A helical minibinder against a Spo0E-like protein

The surface that the binder covers is largely helical, a strip of leucine, isoleucine and phenylalanine side chains with glutamates, lysines and arginines along its edges. It belongs to the Spo0E-like sporulation regulatory protein of Methylomusa anaerophila, and the sequence used may be just one domain. Every structure here is a prediction, and every statement about binding is inferred from those structures without measurement.

Target: MKKWRCYWLIMVFVKGLLIAEENELVETLLKILEQIESAKISGADTTQLHEELFNTLEQIRILRKTIGMKTVGNVQ

Starting binder, 85 residues: DKKFKKLVKALADELEGFLEIVEEEGYDKELIKSYRDFLEKAVKVPADSKDELHIAIREMIDAFIDFLDKIDEEAERREEEEEEQ

The predicted pose of the binder on its target:
């Protein structure tokens, strides 16, 4: 198994399906980034925060694939 | 204001860390370089308002998703070749 795919599979283990719109996922991403920066300053472990960051990115990716499957011009 | 640009850079830094992992696996170096170059430019774009922050973040995510899709295709091809061996 490739290292990055193993890493990705671990990080994006689904904690529930898409329950939020993309705007809420982006706001969640920003909060996680703030938490990572704070952890770096305080010297705290960022492993779980990195997992949450990439999980959020994968949720956005899944959401966009769902919209793209509709083959919609009004997404623009 | 400075908070918004800091967040754009924070995301770019985290994505760069992921690119290093993908690069160590020997995936398409031109694709990785192209996205890395994109990130370097993205952090220079002003993000002086919440709207500008969201635009920058979404553009980085859009390009990242496209990048991931292409890497996934290459990984799938490699796995199929291994099964045929």
């Amino acid at each position: 198994m490739k290292k990055w795919r193993c890493y990705w599979l671990i990080m994006v283990f689904v904690k529930g399906l898409l329950i939020a719109e993309e705007n809420e996922l982006v706001e969640t991403l920003l909060k996680i980034l703030e938490q990572i920066e704070s952890a770096k300053i305080s010297g705290a472990d960022t492993t779980q925060l990195h997992e949450e960051l990439f999980n959020t990115l994968e949720q956005i990716r899944i959401l966009r694939k769902t919209i793209g499957m509709k083959t919609v011009g009004n997404v623009q | 204001d400075k908070k918004f640009k800091k967040l754009v850079k924070a995301l770019a830094d985290e994505l760069e860390g992921f690119l290093e992992i993908v690069e160590e696996e020997g995936y398409d170096k031109e694709l990785i370089k192209s996205y890395r170059d994109f990130l370097e430019k993205a952090v220079k774009v002003p993000a002086d308002s919440k709207d500008e922050l969201h635009i920058a973040i979404r553009e980085m995510i859009d390009a990242f998703i496209d990048f991931l899709d292409k890497i996934d295709e290459e990984a799938e091809r490699r796995e199929e070749e291994e099964e045929e061996q």

The binder meets the target with its first and third helices. Each variant is made from, and compared with, the working design, meaning the best so far. Changed residues always belong to the binder, and the partners they touch belong to the target.

The first variant combines E24A and E25K in helix 1. Glu24 forms a salt bridge with target Lys3, while Glu25 hydrogen-bonds to that lysine's backbone and rests against it and Trp4. Computed binding stays about level, and the starting design is kept. Neither new residue holds a steady contact, which suggests that these polar links to the target's N-terminus contribute little.

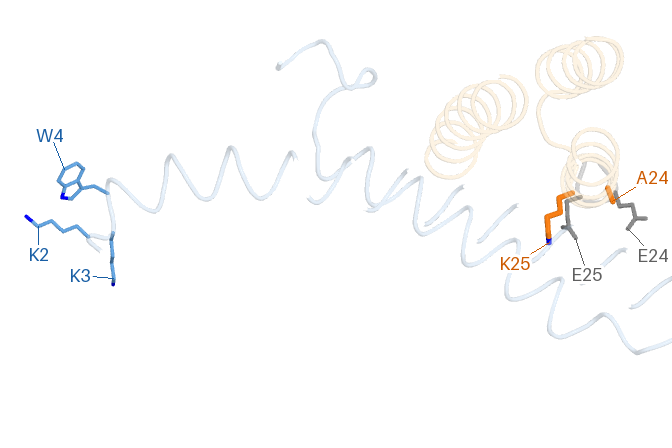
E24A and E25K beside target Lys2, Lys3 and Trp4, with old side chains gray, new ones orange and target residues blue. Here and below, any dashes link polar atoms that lie close in one sampled model; the text follows the consensus of the predictions, so the two can differ.

Next come L15I, L68F and D69M. Leu15 grazes target Phe54 and Leu57, Leu68 lies against Trp8 and Arg61, and Asp69 pairs with Arg61 and Lys65. The set is predicted to impair binding. The binder shifts, with Ile15 meeting target Met11, Phe68 meeting Trp4 and Trp8, and Met69 finding no lasting partner. The added nonpolar contacts apparently fail to repay the lost salt bridges and a looser hold on target Leu33 and Glu34.

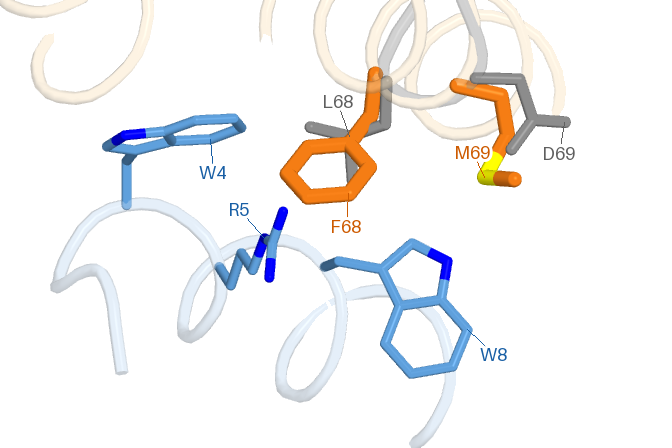
L68F and D69M near target Trp4, Arg5 and Trp8, with the old binder laid onto the new pose.

Another variant carries E14R, L15A, F18A and F64L. Glu14 touches target Lys40, His50 and Leu53, and Leu15 skims Phe54 and Leu57. Phe18 sits among Trp4, Tyr7, Trp8 and Phe54, and Phe64 against Trp8 and Leu57. Computed binding goes down sharply, and no reliable pose emerges. Shrinking three nonpolar side chains probably hollows out the interface, while Arg14 would bring positive charge toward target Lys40.

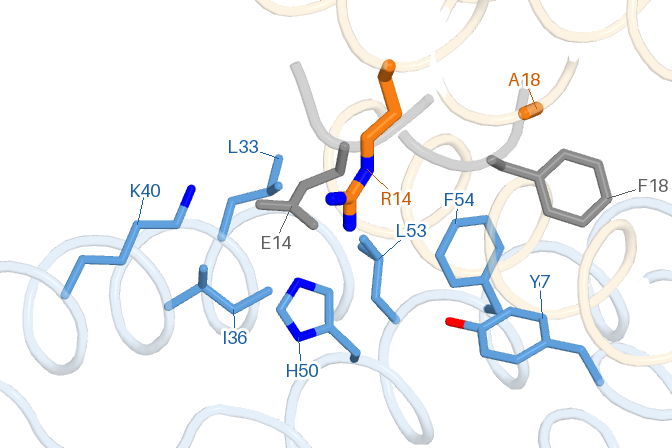
E14R and F18A overlaid on the earlier pose, near target Tyr7, Lys40, His50 and Phe54.

L15F, R58H and D62N replace the lightly engaged Leu15 and two charged residues of helix 3. Arg58 pairs with target Glu22, hydrogen-bonds to Asn23 and leans on Val26, while Asp62 pairs with Arg64. The variant scores far below the working design and cannot be placed with confidence. Histidine and asparagine are largely uncharged, so the loss of both salt bridges is a plausible cause.

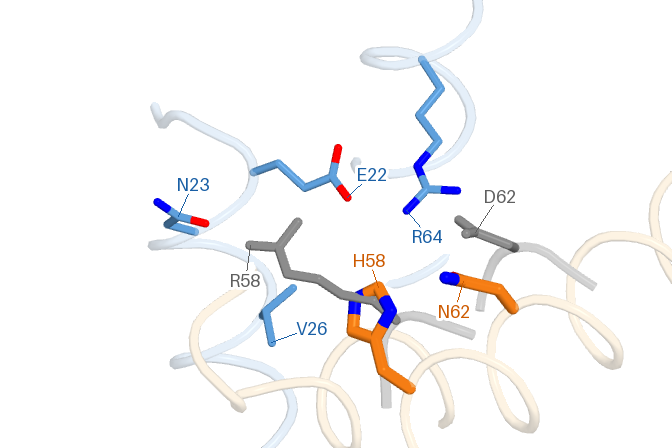
R58H and D62N overlaid on the earlier pose, near target Glu22, Asn23, Val26 and Arg64.

I57M and R58T alter Ile57, which rests on target Leu30, and its neighbor Arg58, the partner of Glu22 and Asn23. The pair is expected to reduce affinity greatly, leaving the pose uncertain. Threonine has neither the reach nor the charge of arginine, though flexible Met57 may share the blame.

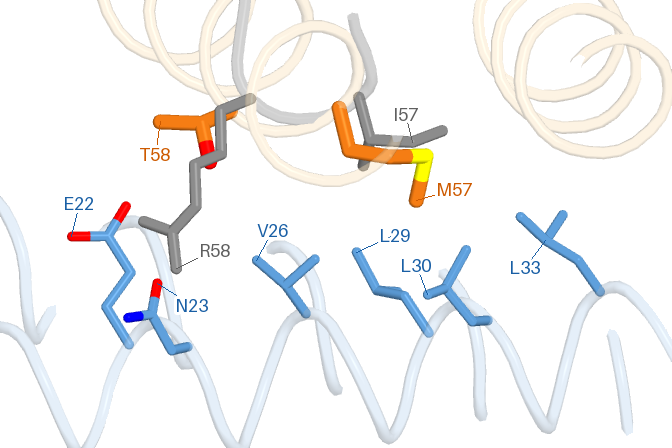
I57M and R58T near target Glu22, Asn23, Val26 and Leu30.

I21P, L53K, A75E and E79S span both contacting helices. Ile21 touches target Trp4 and Tyr7, Leu53 covers Leu30, Ala75 brushes Arg5, and Glu79 has no regular partner. Predicted binding falls steeply, with no convincing complex. Proline may disrupt helix 1, and lysine would set a charge against a nonpolar patch.

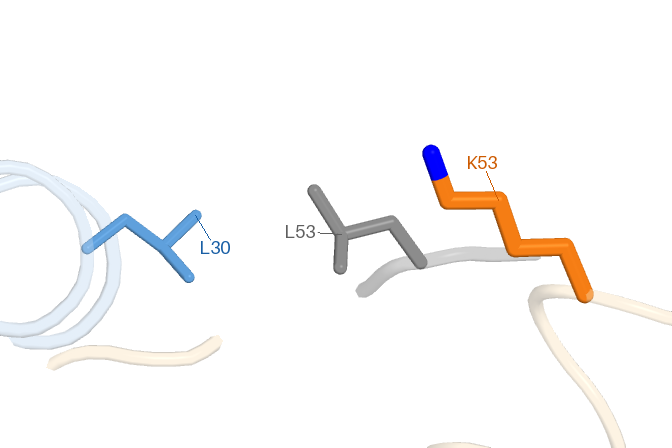
L53K overlaid on the earlier pose, beside target Leu30.

In the variant with I61M and D72E, the old Ile61 nestles among target Leu29, Leu57 and Ile60, and Asp72 bridges to Arg5 and Arg61. Conservative as they look, the changes are predicted to impair binding severely, and the model finds no dependable arrangement. The target's aliphatic cluster may need the branched shape of isoleucine, although the longer acid could also matter.

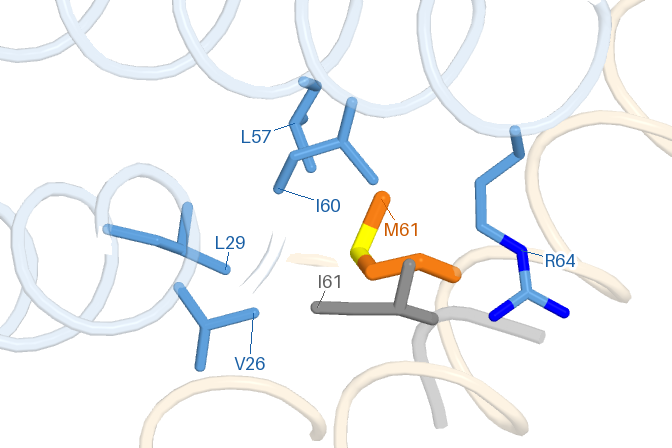
I61M among target Val26, Leu29, Leu57 and Ile60.

E24M, E25W, I65W and I71M follow. The two glutamates and Ile71 contact target Lys3 or Trp4, and Ile65 lies across Ile60, Arg61 and Arg64. Computed binding drops a long way, and the binder's position is unresolved. Since both glutamates were replaced earlier at little cost, added bulk, perhaps that of Trp65, is a likelier cause than their lost charge.

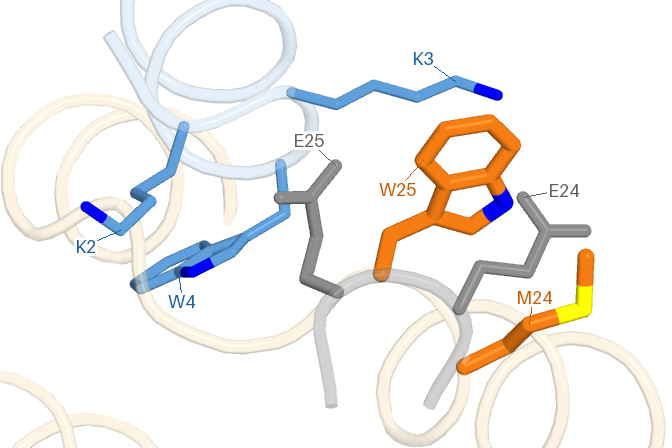
E24M and E25W overlaid on the earlier pose, near target Lys2, Lys3 and Trp4.

The next variant joins K3H, A10V, Y35L and L68A. Binder Lys3 pairs with target Glu34, Ala10 touches Glu37, Tyr35 in helix 2 makes no steady contact, and Leu68 meets Trp8 and Arg61. The combination is expected to enhance affinity and becomes the working design. Val10 reaches target Leu33 and Ile36, Ala68 retains Arg61, His3 only grazes Glu37, and Leu35 stays clear. Elsewhere, binder Leu11 gains target Leu53, and Leu15 and Phe64 settle on target Phe54. Better coverage of the nonpolar strip seems to outweigh the contacts given up, but no single change can be credited.

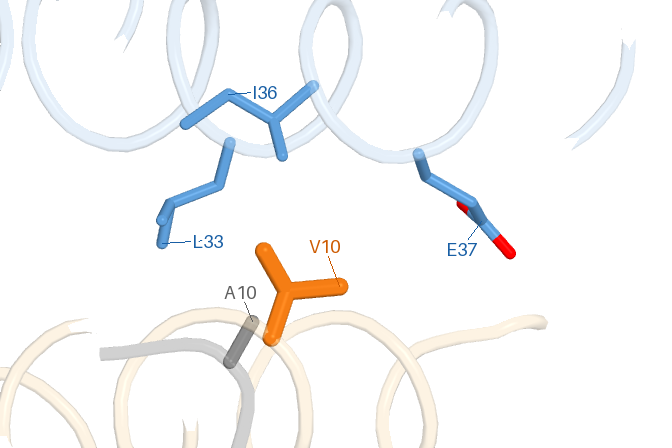
A10V beside target Leu33, Ile36 and Glu37.

K6R, E14A and K50R are then tried together. Lys6 lies against target Glu37 and Lys50 has no steady partner, while Glu14 pairs with Lys40, hydrogen-bonds to His50 and touches Ile36 and Leu53. Computed binding goes up, and all three are carried forward. Arg6 forms a salt bridge with target Glu37, Arg50 forms one with Glu27, and Ala14 meets Phe54. The arginines probably suit the acidic edge, and alanine may spare the cost of burying a charge beside nonpolar residues.

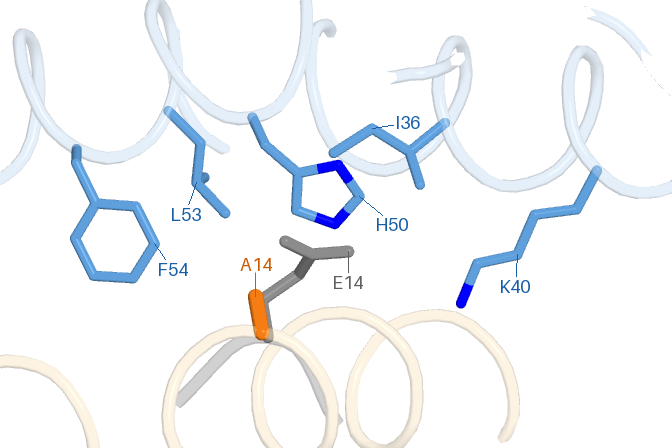
E14A near target Ile36, Lys40, His50, Leu53 and Phe54.

F64Y and I65N put polar groups where Phe64 contacts target Phe54 and Leu57, and where Ile65 contacts Ile60, Arg61 and Arg64. The variant scores about the same as the working design and is not adopted. Tyr64 keeps target Leu57 and hydrogen-bonds to Glu58, while Asn65 keeps only Arg61. The new bond may offset the lost packing.

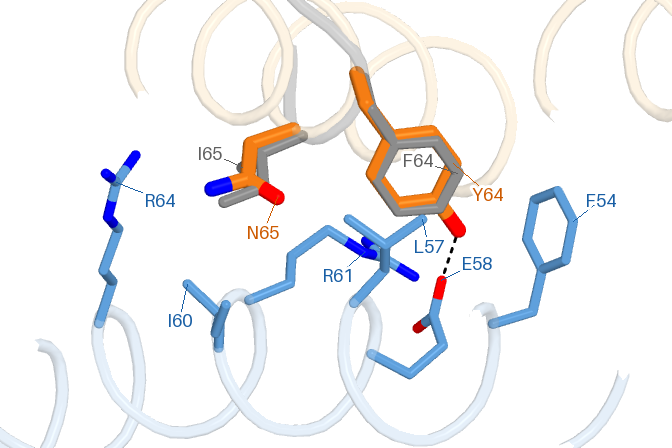
F64Y and I65N near target Phe54, Leu57, Glu58 and Arg61.

R6N, R58Y, I65F and D69E affect Arg6, paired with target Glu37; Arg58, bound to Glu22 and Asn23; Ile65, against Ile60, Arg61 and Arg64; and Asp69, paired with Arg61 and Lys65. A large loss of affinity is predicted, without a trustworthy pose. Removing two arginines from the acidic edge is a likely reason, and the ring at position 65 may add crowding.

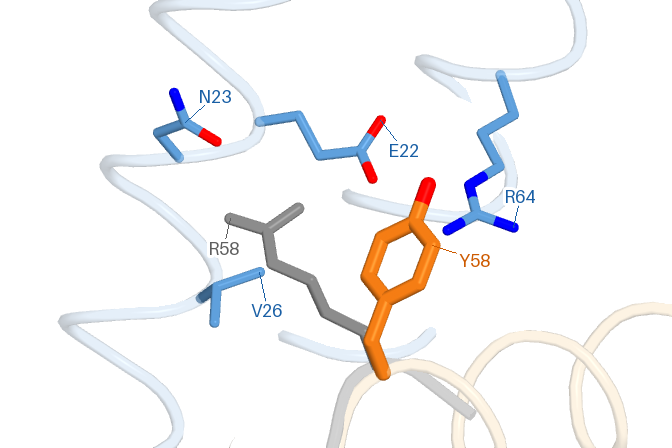
R58Y overlaid on the earlier pose, near target Glu22, Asn23, Val26 and Arg64.

With R50D and A68V, the residues replaced are Arg50, the partner of target Glu27, and Ala68, which abuts Arg61. This variant scores well below the working design, by a wide margin, and its docking is uncertain. Asp50 would be expected to repel the glutamate, and branched valine may fit the helix and its tight contact less well than alanine.

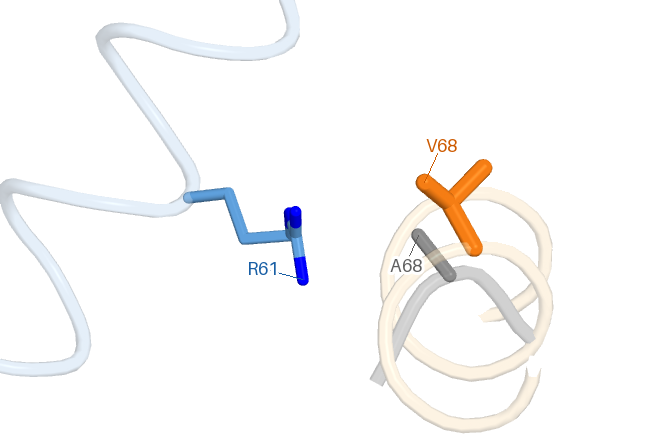
A68V overlaid on the earlier pose, beside target Arg61.

R6Y, R50K, D62E and I65V alter the residues that pair with target Glu37, Glu27 and Arg64, respectively, along with the isoleucine over Ile60, Arg61 and Arg64. They are predicted to impair binding heavily, and no clear pose remains. Tyr6 cannot form a salt bridge and Glu62 may misplace its charge. Lys50 is a weaker suspect, since earlier working designs had it.

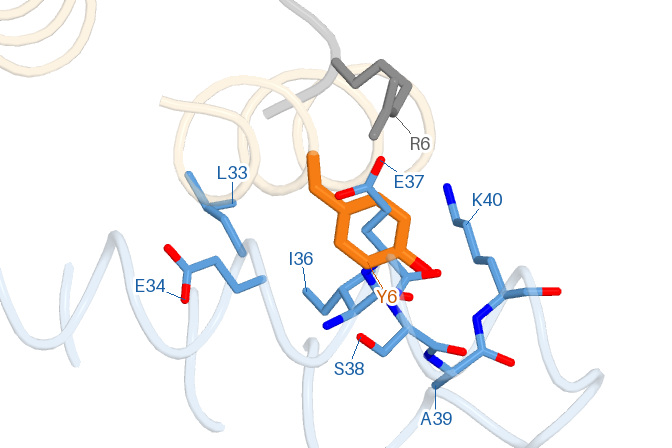
R6Y overlaid on the earlier pose, near target Leu33, Glu34, Glu37 and Lys40.

L11R, F18Y and D69S come next. Leu11 sits between target Leu33 and Leu53, Phe18 rests on Phe54, and Asp69 pairs with Arg61 and Lys65. Computed binding plunges, and the complex is no longer well defined. Arginine would bury a charge between leucines, and serine gives up the acid facing the basic edge, so either could be responsible.

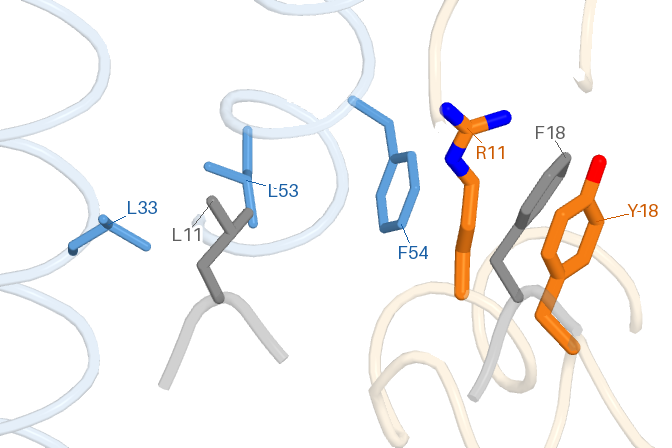
L11R and F18Y overlaid on the earlier pose, near target Leu33, Leu53 and Phe54.

D1S and K9Q change Asp1 at the binder's tip and Lys9 in helix 1, neither of which has a steady target contact. The pair is predicted to improve binding and is kept. Both new residues also stay off the target, although binder His3 now touches Glu34. The contacts do not really explain the gain.

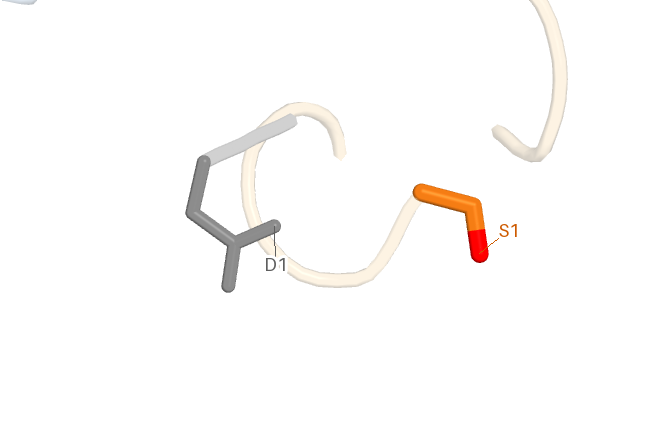
D1S, with the old binder laid onto the new pose and no target residue near enough to draw.

That variant is the best overall. It carries D1S, K3H, K6R, K9Q, A10V, E14A, Y35L, K50R and L68A, has a confidently modelled interface, and scores far above the start in predicted binding.

Final binder: SKHFKRLVQVLADALEGFLEIVEEEGYDKELIKSLRDFLEKAVKVPADSRDELHIAIREMIDAFIDFADKIDEEAERREEEEEEQ

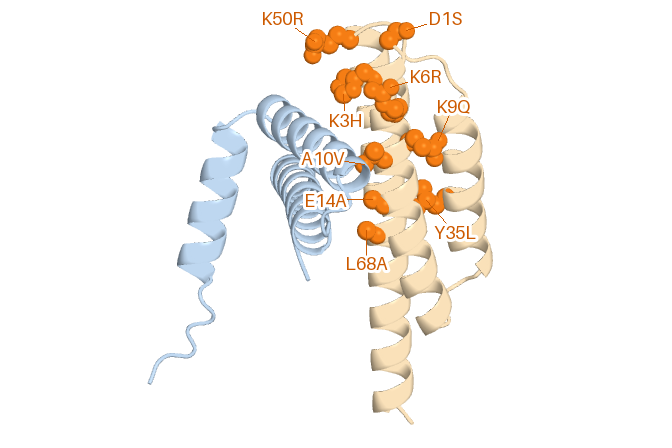
The final complex, with the target pale blue, the binder pale orange and side chains that differ from the start as orange spheres.

The predictions favor a nonpolar center with matched charges on either side. Binder Leu7, Val10 and Leu11 cover target Leu33, and Ala14, Leu15, Phe18 and Phe64 gather around target Phe54. Binder Leu53 and Ile57 cover target Leu30, while Ile61 fits against Leu29 and Ile60. Small side chains appear to suit binder positions 14 and 68, and the target's N-terminus need not be engaged.

Along the acidic edge, the models favor binder arginines at 6 and 58, facing target Glu37 and Glu22. Arg50 is less certain, as its salt bridge does not persist in the final model. Along the basic edge, they favor aspartates at 62, 69 and 72, facing target Arg61, Arg64 and Lys65. They argue against charges in the center, proline within helix 1, large rings at 65, and replacing Arg58 or lengthening those aspartates. Because every variant combines changes, these preferences remain inferences from groups of changes.